# A nanobody against a bacterial DUF1902 protein

The surface covered by this nanobody lay on a bacterial DUF1902 domain-containing protein. It ran from a face of beta strands, across a loop, to the side of a helix, and mixed hydrophobic side chains with acidic ones.

Target sequence: MEYIIKINWDNEAGVWIATSDDIRGLVLESGSIDALMERVRYAVPDLLQENNQIPHNQTTLHFCAEKSERMYA

Starting nanobody: QVQLQESGGGLVQAGGSLRLSCAASGNTISNYNMGWYRQAPGKEREFVASILRSGYTYYADSVKGRFTISRDNAKNTVYLQMNSLKPEDTAVYYCAVGEEGVGTLPSAYDYWGQGTQVTVSS

In silico complex, binder last:
Amino acid sequence: MEYIIKINWDNEAGVWIATSDDIRGLVLESGSIDALMERVRYAVPDLLQENNQIPHNQTTLHFCAEKSERMYA
Amino acid sequence: QVQLQESGGGLVQAGGSLRLSCAASGNTISNYNMGWYRQAPGKEREFVASILRSGYTYYADSVKGRFTISRDNAKNTVYLQMNSLKPEDTAVYYCAVGEEGVGTLPSAYDYWGQGTQVTVSS
Repeated sequence: MEYIIKINWDNEAGVWIATSDDIRGLVLESGSIDALMERVRYAVPDLLQENNQIPHNQTTLHFCAEKSERMYA
Repeated sequence: QVQLQESGGGLVQAGGSLRLSCAASGNTISNYNMGWYRQAPGKEREFVASILRSGYTYYADSVKGRFTISRDNAKNTVYLQMNSLKPEDTAVYYCAVGEEGVGTLPSAYDYWGQGTQVTVSS
């Protein structure tokens, strides 16, 4: 009932990338993390149906975001 | 407005390799997400691999570690390198491009190629 969504910043491409080990096929990118989370919310039902994953009457998306940044010395 | 033509399919023995090409015309592929799908007779079309505009790649579990998607923007072409081929990989392979959407859903792709046959004998 809880699906973990990993969001990682790609420094070279300048975008956030969303993936999930719990939802097969979830891969999206956006320059805006808020827009990315919205697109994930819209995509999840379609992916679960495509994967024949049966959603429960309550589904939680747990977003975990990470960004690494190099600082000048 | 984008036309796609796959090539490079054929008959190969199990354990062998093939490289598929998908040449695009009508527009540049640098602004698109690109993907490969396959369909065996009597089965539904299946996601194989995608490469996002950023260059991020994603693979179906059944091909991970064996297949590599890449692109060459100068040649306006997407590739699928297929190694360690199995009889289960036998299918018609389609390339597709789209601007947005989830790269593993067929609805995310606006333009599709006509397909190239890959046959893997045991």

Numbering is sequential along each chain and follows no antibody scheme. All structures and outcomes here were computed, so experiments might show different effects on binding.

The binder's CDR2 loop covered the strands, and its CDR3 loop reached the helix. Each mutant was built on the baseline, the best design so far, and compared with it. Edits always refer to binder residues.

## CDR3 and the glycine loop

We began with E100G+T104V+L105R. Binder E100 grazed target R39, T104 hydrogen-bonded to the backbone of target G25, and L105 lay against target L47 and E50. This mutant scored far below the baseline and had no reliable pose. A charge beside L47 may have been costly, but the three edits could not be separated.

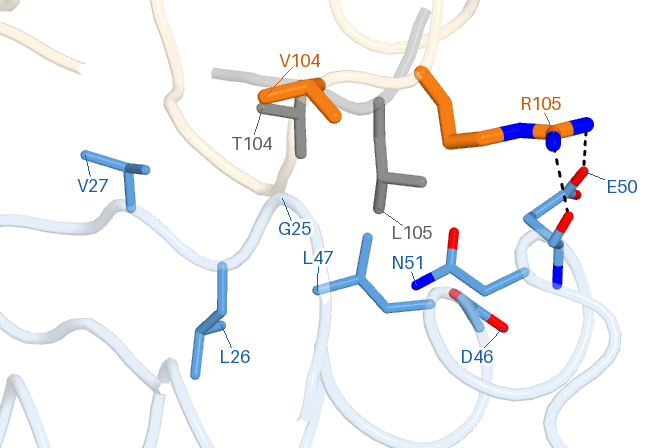
L105R and T104V near target G25, L47 and E50, with old side chains gray, new ones orange and target residues blue. Only one of the repeated predictions is pictured each time, with dashes for its possible hydrogen bonds; the discussion ignores those that don't recur across predictions.

N33I+M34A+T104V paired the same valine with two CDR1 edits. N33 had only brushed target E29, M34 made no lasting target contact, and T104 held its bond to G25. The calculation favored this mutant, and it became the baseline. V104 rested on G25 without the hydrogen bond, neither CDR1 residue held a steady contact, and binder R53 gained a backbone hydrogen bond to E29. The threonine hydroxyl therefore seemed dispensable, though no single edit could take the credit.

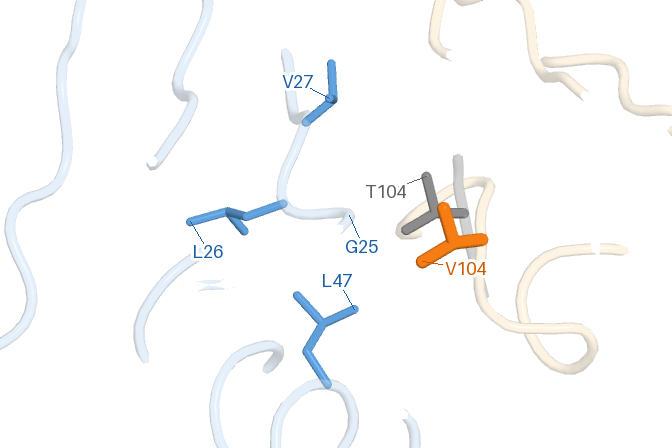
T104V beside target G25, L26, V27 and L47.

## CDR2 on the strands

Next came L52R+R53H+V104N. Binder L52 sat on target V27 and E29, R53 bonded to E29 through its backbone while lying near the like charge of R39, and V104 touched G25. By the model, this mutant was much less likely to bind. R52 formed a salt bridge with E29 but approached R39, H53 scarcely reached E29, and N104 made a backbone bond to G25. The pose shifted, pulling binder Y56 off T19 and Y58 off G25. The new polar contacts apparently could not repay that disruption.

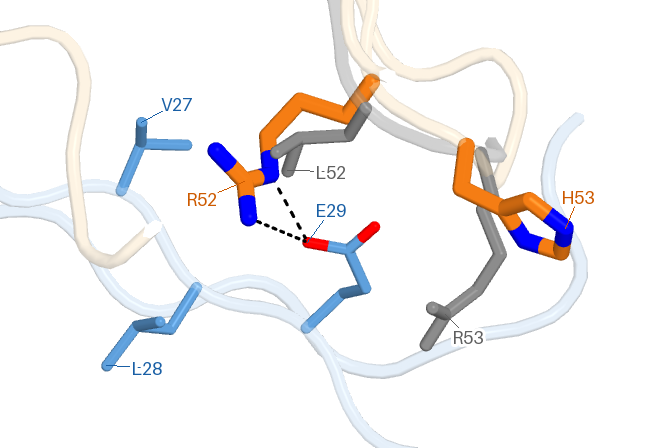
L52R and R53H facing target V27, L28 and E29.

L52F+Y56L+L105S involved both loops. L52 covered target V27 and E29, Y56 spread over I17, T19 and V27, and L105 now met D46, L47 and E50. The result was far inferior by the score, with no dependable placement. Reshaping three packing residues together may have spoiled the fit.

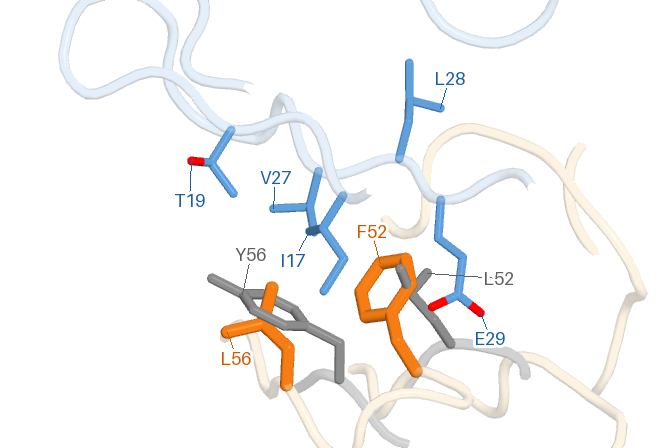
L52F and Y56L over target I17, T19, V27 and E29.

In L52V+S54Y+Y56K, the same two strand-packing residues changed along with S54, whose backbone and side chain both hydrogen-bonded to target E29. The modelled interaction got much weaker, and no pose was settled. Tyrosine probably could not reproduce serine's short-range bond, and lysine would have put a charge on a largely nonpolar patch.

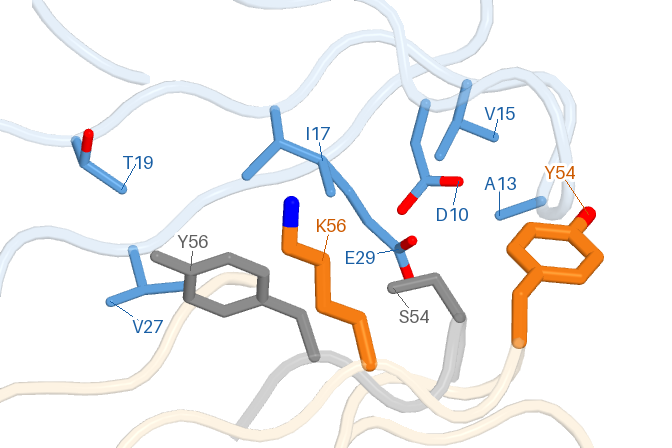
S54Y and Y56K near target I17, T19, V27 and E29.

## The helix and the loop margins

G55R+V102A+S107R altered two binder residues with no regular target contact, G55 and S107, plus V102, which leaned on target L28 and L47. It scored above the baseline and replaced it. R107 formed a salt bridge with target D46, A102 kept only L47, and R55 found no steady partner, while binder L52 added L28. Pairing with the helix's acidic side chain was a plausible source of the gain, although it was never tested alone.

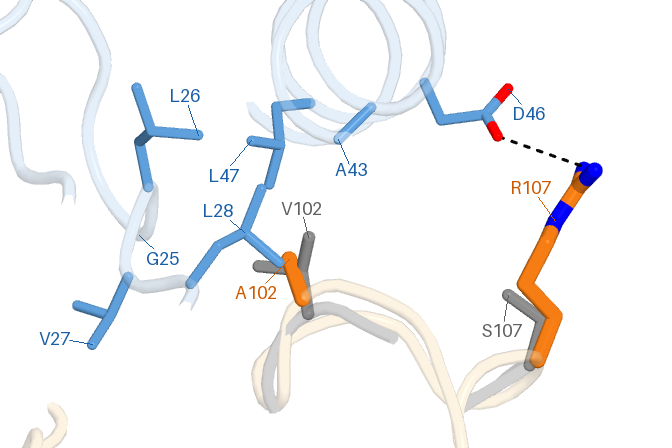
V102A and S107R beside target L28, D46 and L47.

T57P changed a CDR2 residue that had no persistent contact with the target. The mutant was more likely to bind, by the model, and was carried forward. Proline made no such contact either, so contacts did not explain the gain. Its ring restricts the backbone and may have steadied the stretch between Y56 and Y58.

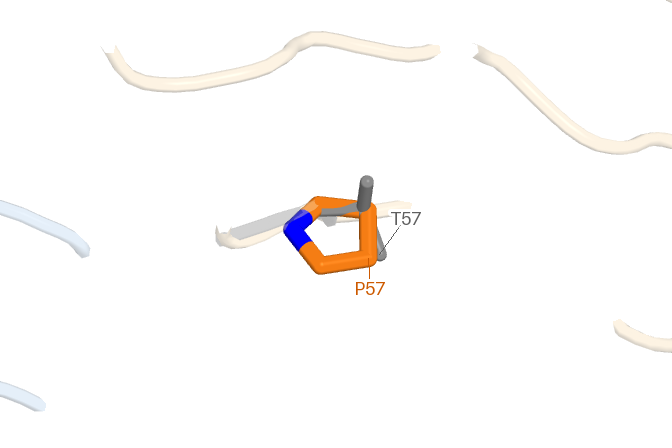
T57P, with no target residue close enough to be drawn.

L105W enlarged the binder leucine lying along target D46, L47 and E50. The calculation disfavored it. Tryptophan kept those neighbors and reached A43 as well, so touching more of the helix was not enough. Perhaps the rigid, bulky ring fitted this surface less comfortably.

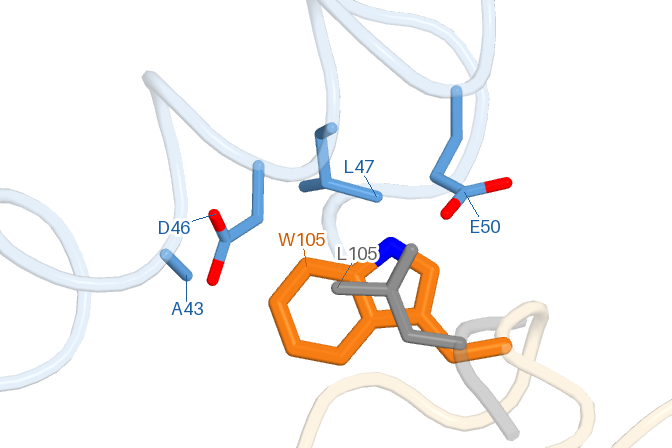
L105W against target A43, D46, L47 and E50.

## Around target E29 and V27

For I33K+R53D+Y56F, the baseline had I33 just grazing target E29 and Y56 covering I17, T19 and V27. R53 by now packed against E29 and made a salt bridge to it, besides the backbone bond. This mutant scored far lower and could not be placed with confidence. Aspartate would have faced an acidic partner, making repulsion one possible cause.

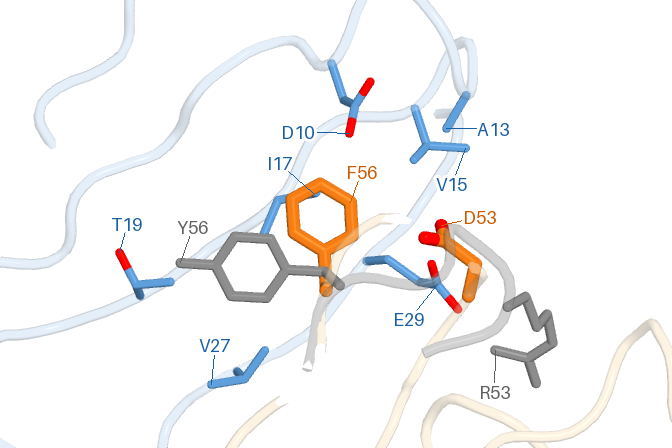
Y56F and R53D, laid onto the earlier design's pose, near target I17, V27 and E29.

L52I+S54Y+V104T changed the leucine on target V27, L28 and E29, the serine bonded to E29, and the valine on G25. It was strongly disfavored by the calculation, and its pose was uncertain. Threonine at 104 had been compatible with the starting pose, so suspicion fell more on the two CDR2 edits.

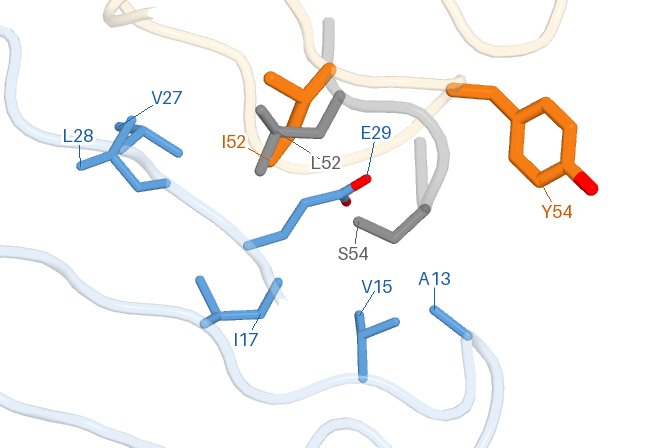
L52I and S54Y near target V27, L28 and E29.

Y58S shortened a binder tyrosine that hydrogen-bonded to the backbone of target G25 and packed against G25 and V27. The modelled interaction got weaker. Serine retained only a faint contact with V27. It still offered a hydroxyl, but presumably lacked the reach to deliver it and the ring to cover the surface.

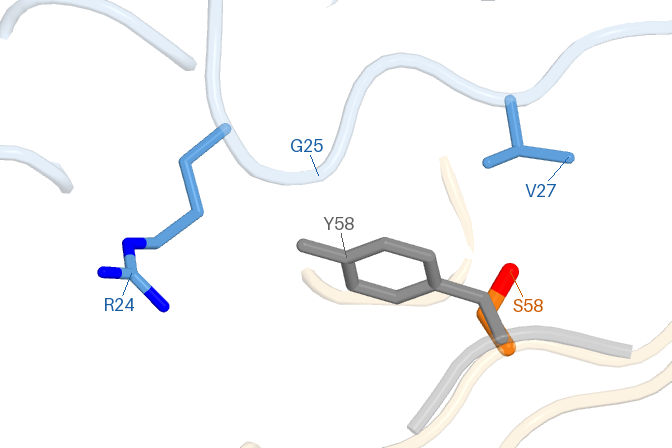
Y58S beside target R24, G25 and V27.

R53V replaced the arginine that met target E29 through packing, a salt bridge and a backbone bond. The score hardly moved, and the baseline stayed. Valine kept just the backbone bond, suggesting that this salt bridge added little. Exposed ion pairs often do, because water competes for both charges.

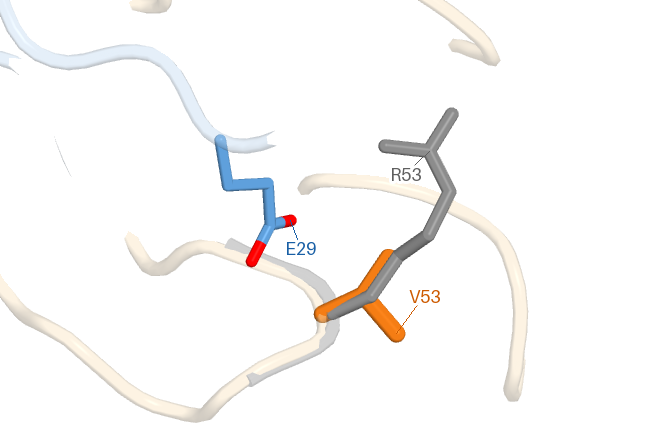
R53V next to target E29.

L52G+Y56F+Y58G trimmed the binder's cover of the strands: L52 on V27, L28 and E29, Y56 on I17, T19 and V27, and Y58 on G25 and V27. The mutant was far inferior by the score and yielded no trustworthy pose. Two glycines would have removed much of the packing around V27 and may have loosened the loop.

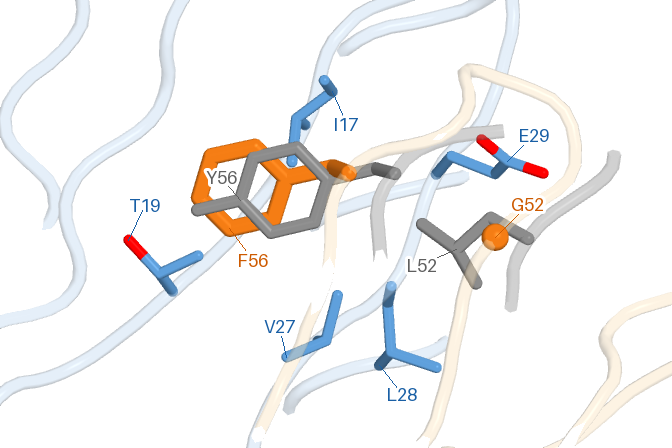
Y56F and L52G over target I17, T19, V27 and L28.

## Across both faces

I33V+L52Y+R107P combined edits at a marginal contact with target E29, the leucine on V27, L28 and E29, and the arginine paired with D46. The model made it much less likely to bind and left its position unresolved. Tyrosine may have crowded the strands, while proline could not have supplied the salt bridge.

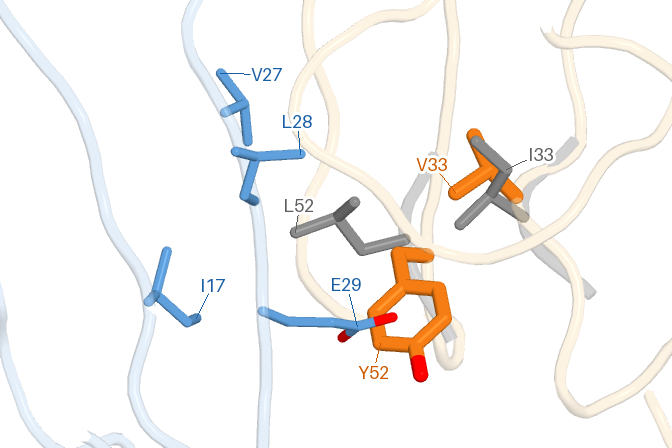
L52Y and I33V, laid onto the earlier design's pose, near target V27, L28 and E29.

With I33D+P57T+A102V, binder I33 had been at the fringe of target E29, P57 off the target, and A102 on L47. This mutant fell far below the baseline in score. V102 regained L28 and T57 remained out of contact, but D33 sat near the like charge of E29, and binder R53 lost its hold on that glutamate entirely. Repulsion probably contributed, as did undoing the proline edit.

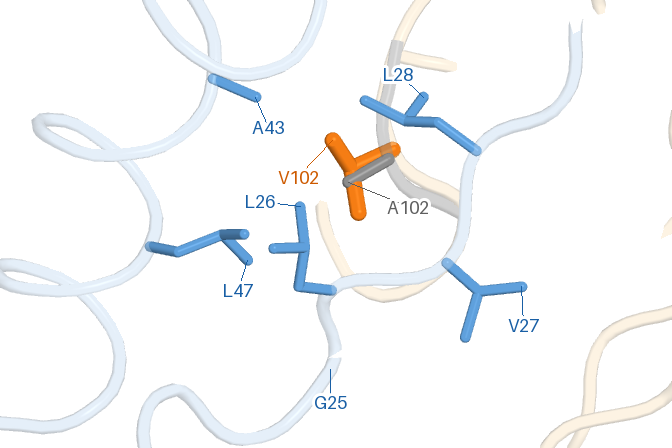
A102V near target L26, L28, A43 and L47.

R53K+A102L+L105S changed the arginine on target E29, the alanine on L47, and the leucine along D46, L47 and E50. It scored about level with the baseline, which was retained. K53 kept the backbone bond and packing without the salt bridge. S105 lost steady contact, while L102 spread across L26, L28, A43 and L47. Added packing at 102 may have offset the loss at 105.

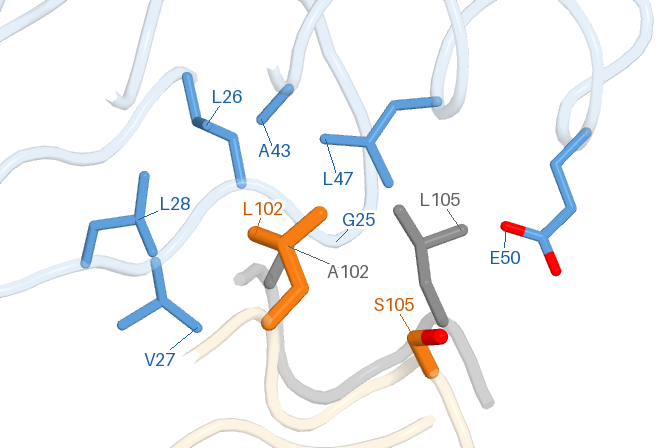
A102L and L105S near target L26, L28, A43, L47 and E50.

Y56Q+Y58E+R107F replaced the binder tyrosines covering target I17, T19, V27 and G25, along with the arginine bridging to D46. The calculation disfavored it heavily and gave no firm pose. Polar side chains over the strands and a nonpolar ring facing D46 plausibly mismatched both surfaces.

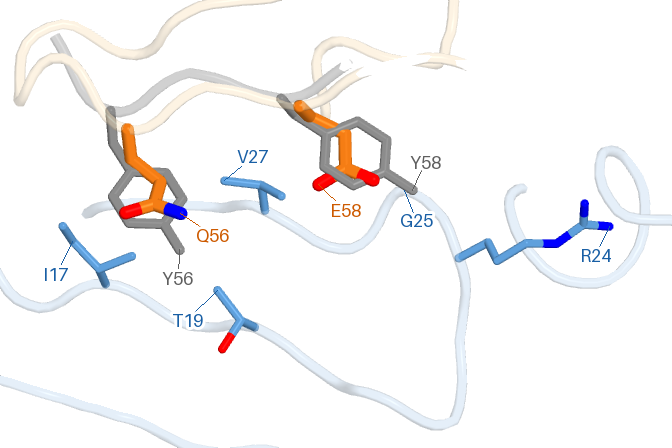
Y58E and Y56Q near target I17, T19, G25 and V27.

In L52H+G101D+L105F, the old residues were L52 on target V27, L28 and E29, G101 just brushing L28, and L105 on the helix. The modelled interaction weakened sharply, with no convincing placement. Aspartate beside a leucine, or a ring at either packing site, could have been responsible.

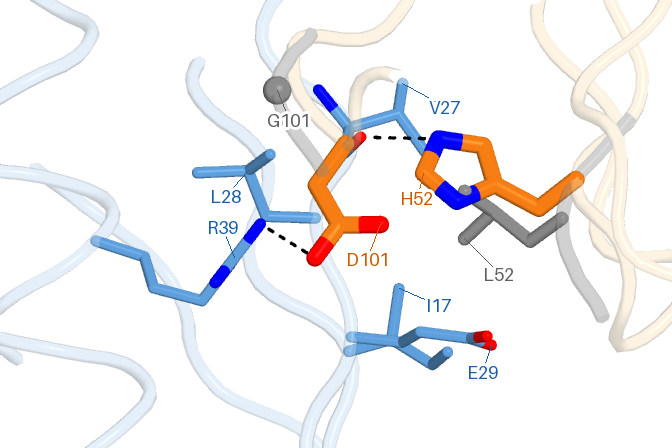
L52H and G101D near target V27, L28, E29 and R39.

R53K alone exchanged the arginine bonded and salt-bridged to target E29 for another basic residue. The calculation favored neither version, so arginine stayed. Lysine preserved the packing and backbone bond but lost the salt bridge, again suggesting that the bridge was expendable.

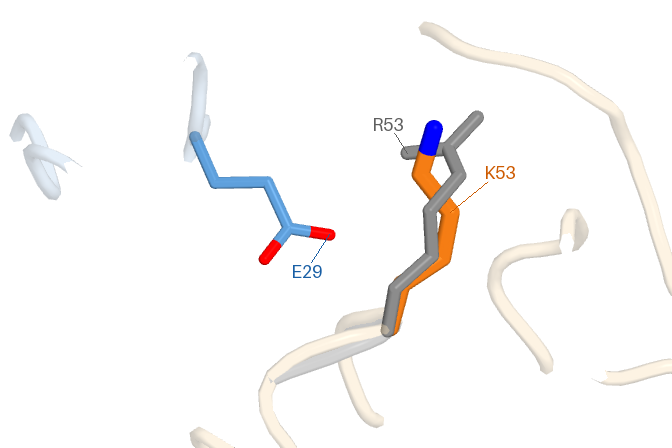
R53K beside target E29.

## What the target wants

The best design carried N33I+M34A+G55R+T57P+V102A+T104V+S107R. It scored far above the start, and its interface was predicted with confidence.

Final nanobody: QVQLQESGGGLVQAGGSLRLSCAASGNTISNYIAGWYRQAPGKEREFVASILRSRYPYYADSVKGRFTISRDNAKNTVYLQMNSLKPEDTAVYYCAVGEEGAGVLPRAYDYWGQGTQVTVSS

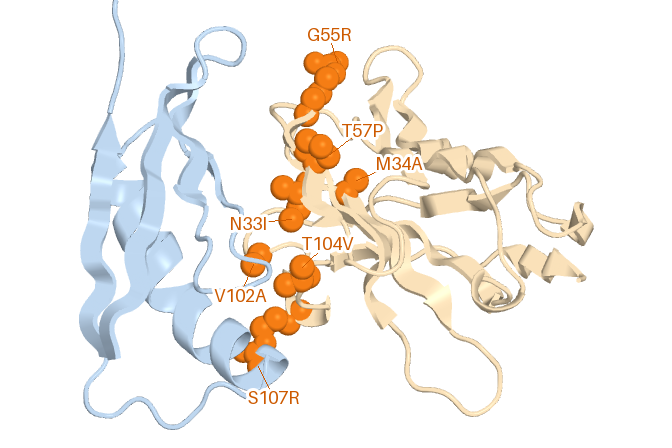
The whole final complex, with the target pale blue, the binder pale orange and side chains that differ from the start as orange spheres.

On the strands, the predictions favored binder L52, Y56 and Y58 around target V27, with Y58 also bonding to the backbone of G25. Only Y58 was tested alone, but every mutant that changed L52, S54 or Y56 scored far lower. Target E29 took hydrogen bonds from the small S54 and from the backbone at 53, where arginine, lysine and valine served about equally. Proline was favored at 57, despite making no steady contact.

Toward the helix, the favored designs had nonpolar residues at binder 102 and 104, leucine at 105, and arginine at 107 opposite target D46. Serine at 105 was tolerated in a mutant with leucine at 102. The predictions argued against tryptophan at 105, serine at 58 and, less directly, acidic residues near E29 or charges over the hydrophobic strand face.